An arginine, long and positively charged, sits between a leucine and an isoleucine on a helix of the target, a YlbF family regulator from Eubacteriales. The binder is a 63-residue miniprotein. Computation is the sole source of the structures and binding effects described here.

Target sequence: MEIMEAAHELGNLIKKSEQYVNLKESEALALKDSEGVQLLNDLRILQSEYNKAIKEKLGNEAITSLKHLVEMKQEEIFEYRPTGLFVKAKNEFDAFMKEINDKIIEGITGEAPSCKSGGCSGCKSCGH

Starting binder sequence: MSKQQKIGIALVLAPEVDPELFEAQDEADAEEDPEKREEMLDEVEEAILNSPSYGFYYKLASN

All mutations are in the binder, and each variant is compared with the working design, the best one so far. The starting binder fills that role first, although it cannot be placed reliably on the target.

## Variant 1

The combined p.Phe22Leu and p.Phe56Met change is predicted to hurt binding. It removes aromatic rings from binder helices 2 and 4 while keeping both positions hydrophobic. Neither complex is modeled reliably, so no particular contact can be blamed.

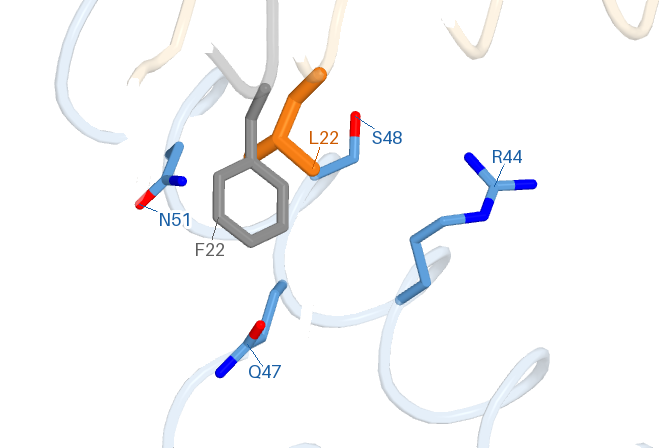
Binder p.Phe22Leu with target Arg44, Gln47, Ser48 and Asn51; in close-ups, old side chains are gray, new ones orange and target residues blue. Each close-up shows one of several predicted models, with close polar atoms joined by dashes; a bond that most other predictions lack is treated as absent in the text.

## Variant 2

Modeled here is p.Phe22Ile, which appears to impair binding. Isoleucine is nonpolar, but branches near the backbone and lacks a flat face. Placement remains uncertain, though this single mutation suggests that hydrophobicity alone is insufficient at position 22.

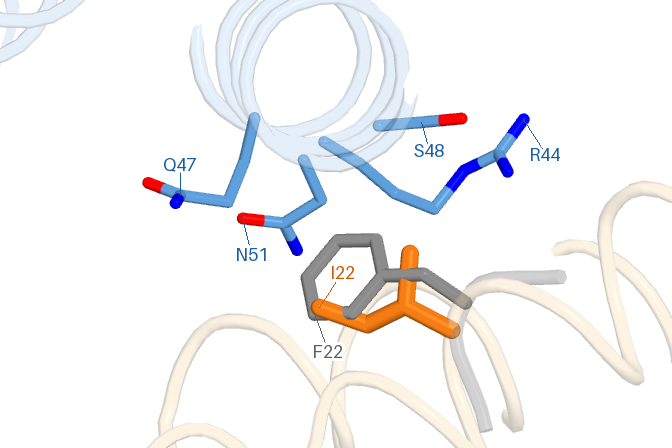
Binder p.Phe22Ile with target Arg44, Gln47, Ser48 and Asn51.

## Variant 3

Together, p.Leu13Ala and p.Pro19Leu weaken predicted affinity. One trims a helix 1 side chain to a methyl group, and the other removes a backbone-constraining ring from helix 2. No dependable interface is available to explain the loss.

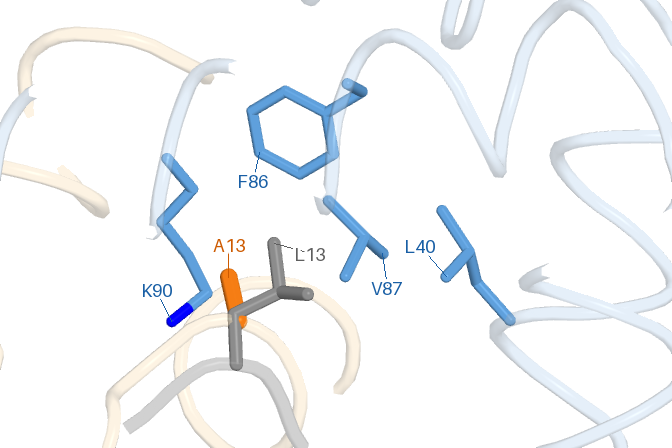
Binder p.Leu13Ala with target Leu40, Phe86, Val87 and Lys90.

## Variant 4

Consider p.Phe22Leu with p.Asp26Asn. Relative to the working design, computed affinity is lowered. Helix 2 loses a ring and a negative charge about one turn apart. Either could matter, and the binder's position is still unresolved.

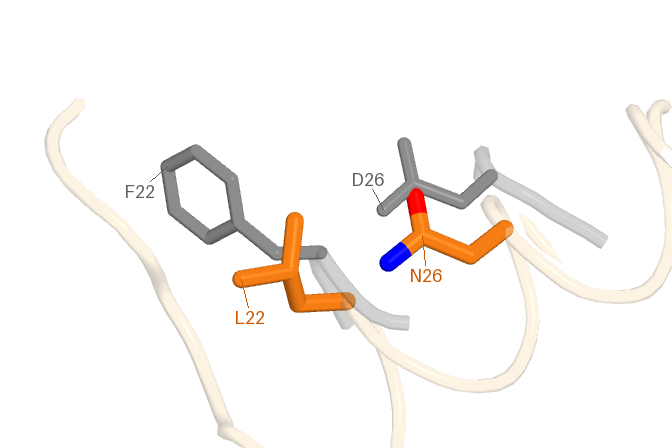
Binder p.Phe22Leu and p.Asp26Asn, with the old binder overlaid on the new pose and no target residue near enough to draw.

## Variant 5

The p.Phe22Gln change is expected to hurt binding. A flexible, polar amide evidently serves no better than the ring it replaces, although the uncertain model does not show why.

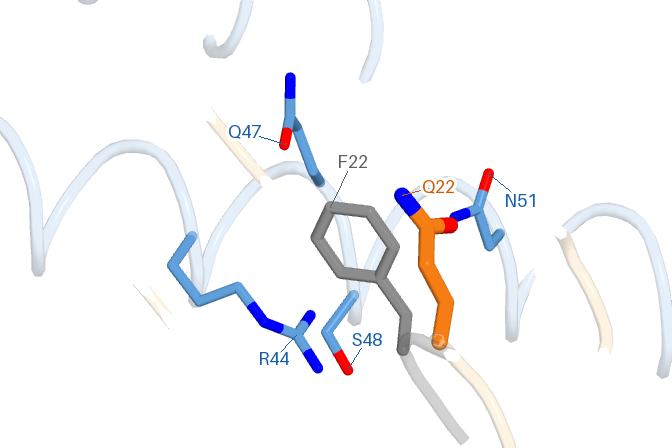
Binder p.Phe22Gln with target Arg44, Gln47, Ser48 and Asn51.

## Variant 6

This model carries p.Asp26Leu and p.Ala61Arg, and binding appears impaired. Removing an acid from helix 2 and adding a base to the C-terminal loop both make the binder less negative. Without trustworthy contacts, a role for charge is conjecture.

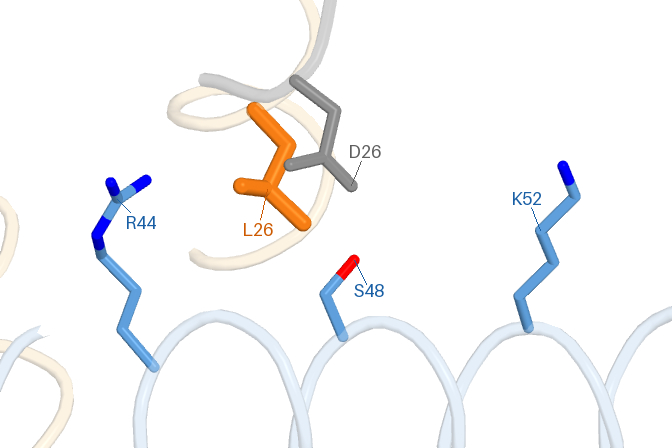
Binder p.Asp26Leu with target Arg44, Ser48 and Lys52.

## Variant 7

Pairing p.Gln5Leu with p.Val12Tyr weakens modeled affinity. Helix 1 gains nonpolar surface and a bulky ring, but the binder still finds no well-defined place on the target, leaving the cause open.

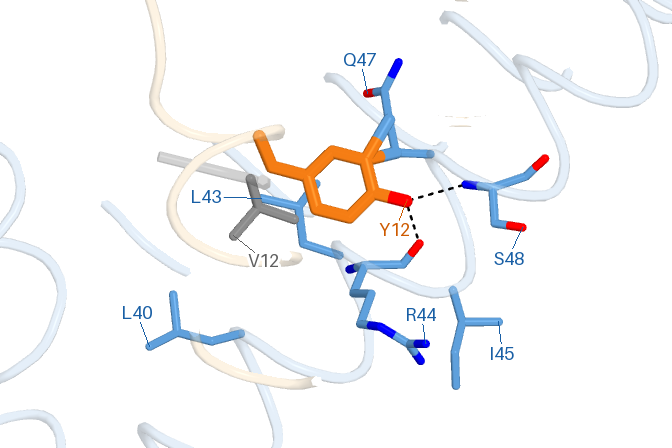
Binder p.Val12Tyr with target Leu40, Leu43, Arg44, Ile45, Gln47 and Ser48.

## Variant 8

Take p.Phe22Asp with p.Ala61Trp. Predicted affinity is lower than that of the working design. A short acid replaces the helix 2 ring, while a large ring enters the C-terminal loop. The models are too uncertain to separate their effects.

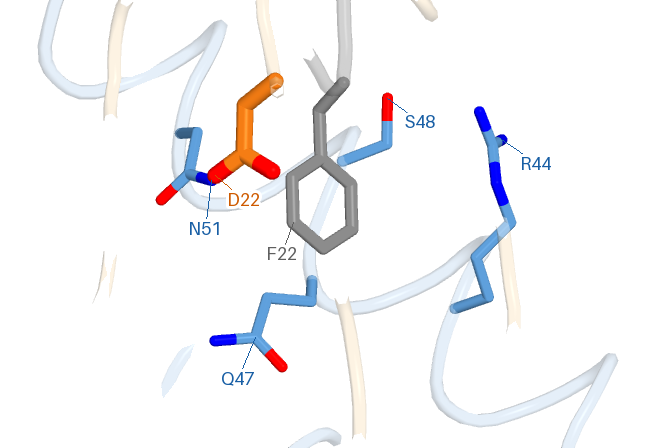
Binder p.Phe22Asp with target Arg44, Gln47, Ser48 and Asn51.

## Variant 9

The p.Gln5Leu and p.Asp26Gln combination hurts computed binding, again without a reliable interface. Like asparagine and leucine, glutamine removes the charge at position 26, but each has come with a second mutation, so this common thread is only suggestive.

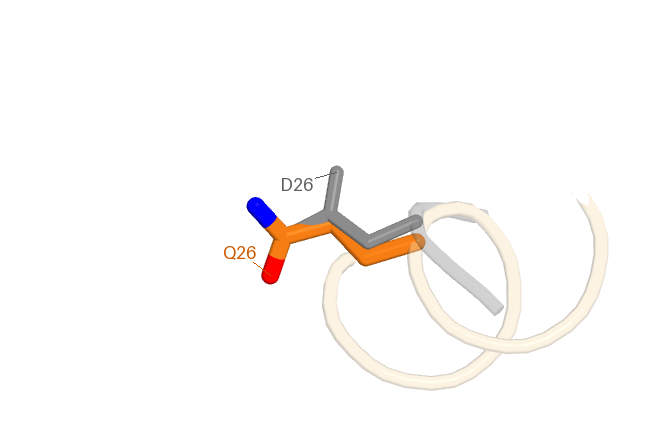
Binder p.Asp26Gln, with the old binder overlaid on the new pose and no target residue near enough to draw.

## Variant 10

Modeled together, p.Phe22Met and p.Glu23Val appear to impair binding. Helix 2 trades a ring for a flexible chain and an acid for a small branched residue. No credible contacts account for the result, and the starting binder remains the working design.

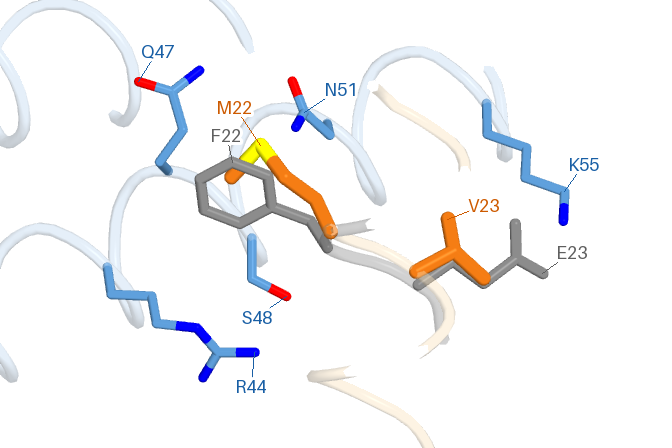
Binder p.Phe22Met and p.Glu23Val with target Arg44, Gln47, Ser48, Asn51 and Lys55.

## Variant 11

Jointly, p.Asp29Glu and p.Tyr57Phe improve predicted affinity, and the binder now takes up a well-defined position. On helix 2, Glu29 forms a salt bridge with target Arg44. On helix 4, Phe57 rests against target Leu23, Phe86 and Lys90.

Glutamate reaches one methylene farther than aspartate, and losing the tyrosine hydroxyl may suit a patch formed by leucine, phenylalanine and the hydrocarbon stem of lysine. Neither mutation can be credited alone. Both enter the working design.

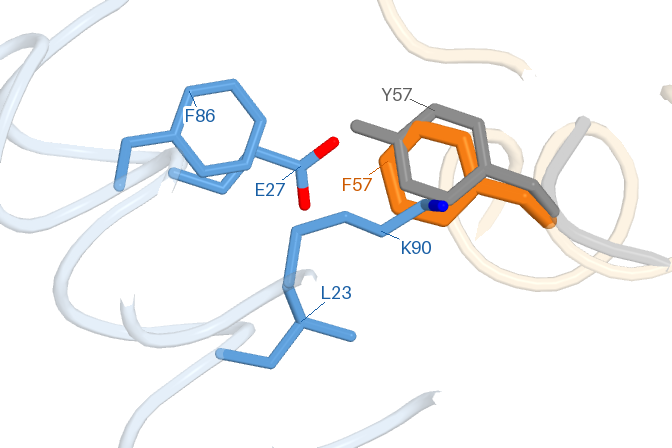
Binder p.Tyr57Phe with target Leu23, Glu27, Phe86 and Lys90.

## Variant 12

Consider p.Ile9Val with p.Ala61Pro. Computed affinity is sharply lowered, and placement becomes unreliable again. In the working design, binder Ile9 leans on target Leu31, while Ala61 only grazes target Lys24 and Glu27. The shorter valine may loosen hydrophobic packing, or proline may distort the C-terminal loop. Neither is kept.

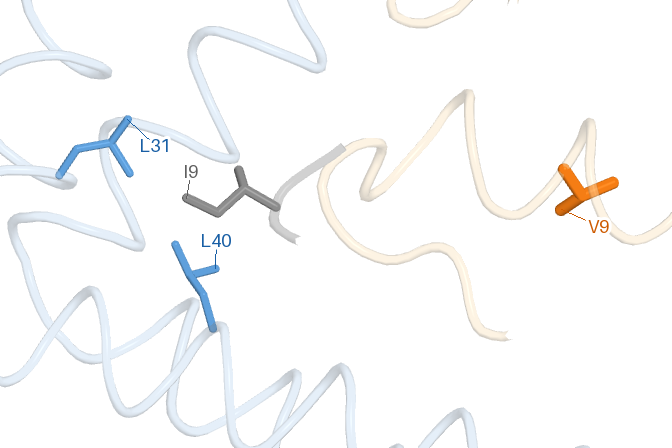
Binder p.Ile9Val overlaid on the earlier design's pose, with target Leu31 and Leu40.

## Variant 13

The p.Gln25Leu change is predicted to help binding. On helix 2, glutamine makes only glancing contact with target Arg44, whereas leucine packs against it. Arginine offers a hydrocarbon stem as well as a charged tip, so a nonpolar neighbor plausibly complements the salt bridge from binder Glu29. Leu25 joins the working design.

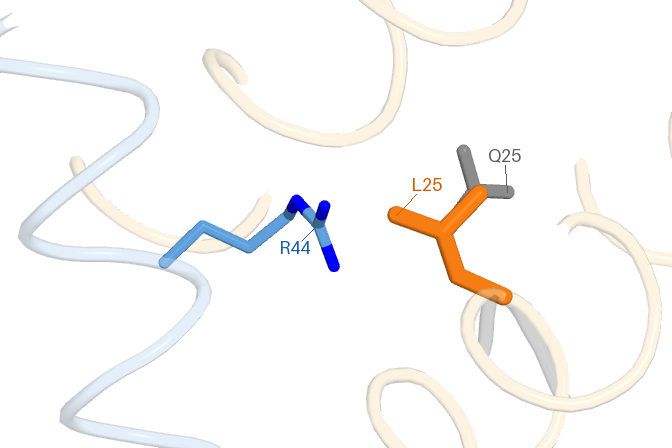
Binder p.Gln25Leu with target Arg44.

## Variant 14

Modeled in this case are p.Val12Ala and p.Glu29Asp, which appear to impair binding severely. Yet binder residue 12 still contacts target Leu43 and Arg44, and residue 29 keeps its salt bridge to Arg44. Binder Leu13 even gains packing against target Leu40 and Lys90.

These contacts do not explain the loss. Both side chains are shorter, so a poorer fit around the arginine is possible. Val12 and Glu29 stay.

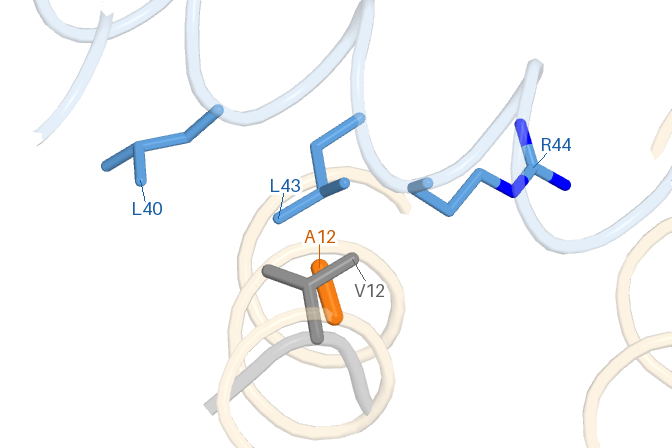
Binder p.Val12Ala with target Leu40, Leu43 and Arg44.

## Variant 15

In combination, p.Ala30Glu and p.Ala61Leu greatly improve predicted affinity. Residue 30, on helix 2, has no persistent target contact before or after. Leu61 brushes target Lys24 and Glu27, as alanine does, and also reaches Phe86 lightly. Meanwhile, binder Ile9 exchanges packing on target Leu40 for packing on Phe86.

The binder may be settling more snugly around Phe86, although such modest shifts hardly account for so large a gain, and neither mutation is tested alone. Both are carried forward.

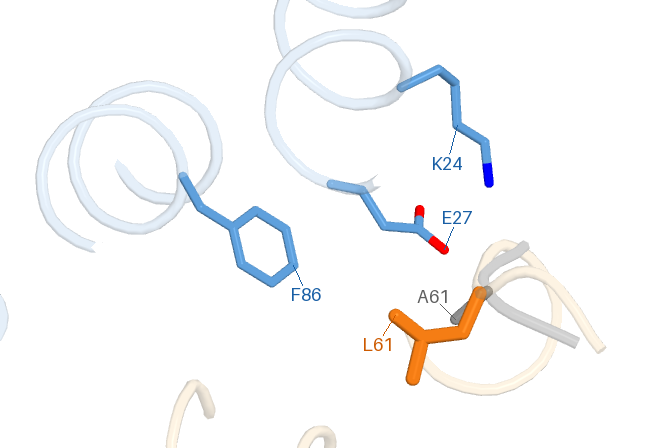
Binder p.Ala61Leu with target Lys24, Glu27 and Phe86.

## Variant 16

Consider p.Phe22Leu on its own. Relative to the working design, modeled affinity is lowered. Leucine meets the same target residues as phenylalanine, namely Arg44, Gln47 and Ser48, but elsewhere the backbone hydrogen bond between binder Leu13 and target Lys90 disappears.

A broad ring may cover this polar stretch of helix better and steady the whole binder. That reading also fits the earlier isoleucine, glutamine, aspartate and methionine variants, none of which is aromatic here. Phe22 is retained.

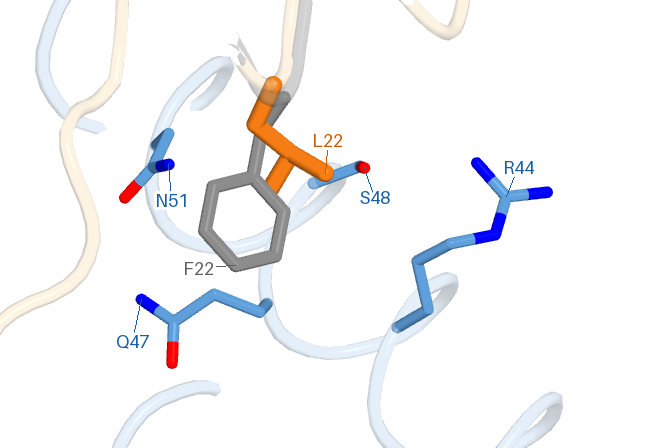
Binder p.Phe22Leu with target Arg44, Gln47, Ser48 and Asn51.

## Variant 17

The paired p.Phe57Gln and p.Ser62Ala change is expected to hurt binding. Gln57 gains a hydrogen bond to target Asp94 but gives up the ring's packing on Leu23, Phe86 and Lys90. In the C-terminal loop, Ala62 keeps a backbone hydrogen bond to target Glu27 but loses the serine side chain's bonds to Lys24 and Glu27. Binder Ile9 also loses contact with target Phe86.

One new polar contact probably cannot offset these combined losses, and both mutations are dropped.

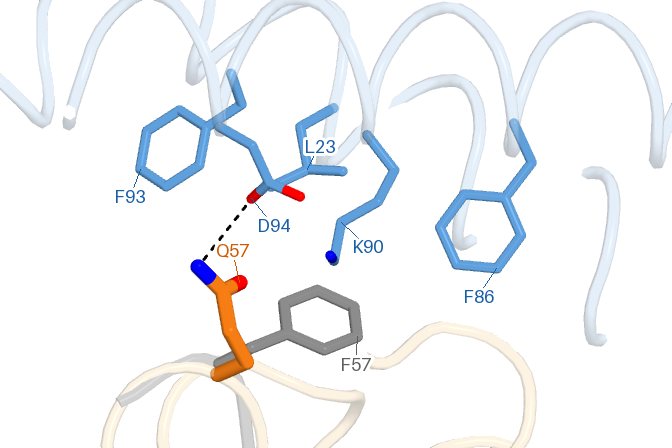
Binder p.Phe57Gln with target Leu23, Phe86, Lys90, Phe93 and Asp94.

## Variant 18

This model contains p.Ala14Gly and p.Val17Gly, and they appear to impair binding. Both lie in the loop after binder helix 1. Residue 14 makes no lasting target contact in either form, while residue 17 loses its packing on target Gln47. That loss, or the added flexibility of two glycines, may be responsible. Neither is adopted.

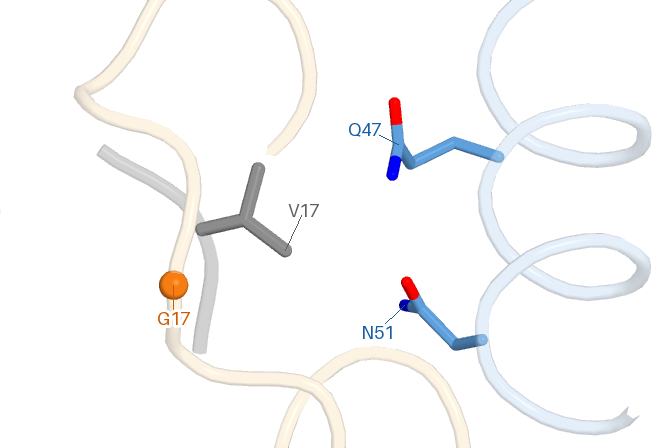
Binder p.Val17Gly with target Gln47 and Asn51.

## The resulting design

The best design overall is variant 15, which carries p.Gln25Leu, p.Asp29Glu, p.Ala30Glu, p.Tyr57Phe and p.Ala61Leu. Its predicted binding is far better than that of the starting binder, and its interface is modeled with confidence.

Final binder sequence: MSKQQKIGIALVLAPEVDPELFEALDEAEEEEDPEKREEMLDEVEEAILNSPSYGFFYKLLSN

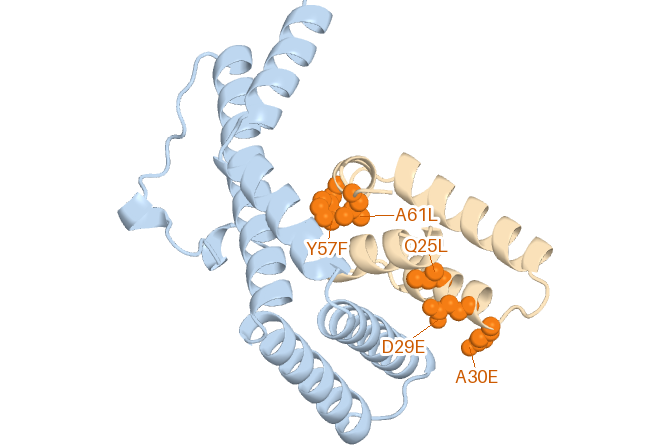
The final complex, with the target in pale blue, the binder in pale orange and side chains that differ from the start as orange spheres.

## What the predictions favor

At target Arg44, the predictions favor both nonpolar cover and acidic partners. Binder Val12, Phe22 and Leu25 pack against it, while Asp26 and Glu29 form salt bridges with it. Single mutations support a ring at position 22 and leucine over glutamine at 25. Along the same target helix, binder Val17 and Pro19 meet Gln47 and Asn51, Asp26 also engages Ser48 and Lys52, and Glu23 pairs with Lys55.

Around target Phe86, the models favor substantial hydrophobic side chains. Binder Ile9, Leu13 and Phe57 converge on its ring, Phe56 covers target Phe93 and Met97, and Leu60 contacts target Tyr20 and Phe93. Nearby, binder Ser62 supplies a small hydroxyl-bearing partner for target Lys24 and Glu27. Glu30 and Leu61 are favored as a pair, despite little direct contact.

The clearest thing to avoid is a nonaromatic residue at binder position 22. On the less specific evidence of paired mutations, the predictions also disfavor shortening residues 9, 12, 13 or 29, removing the acids at 23 or 26, placing glutamine at 57 or proline at 61, losing the hydroxyl at 62, and introducing glycines after helix 1.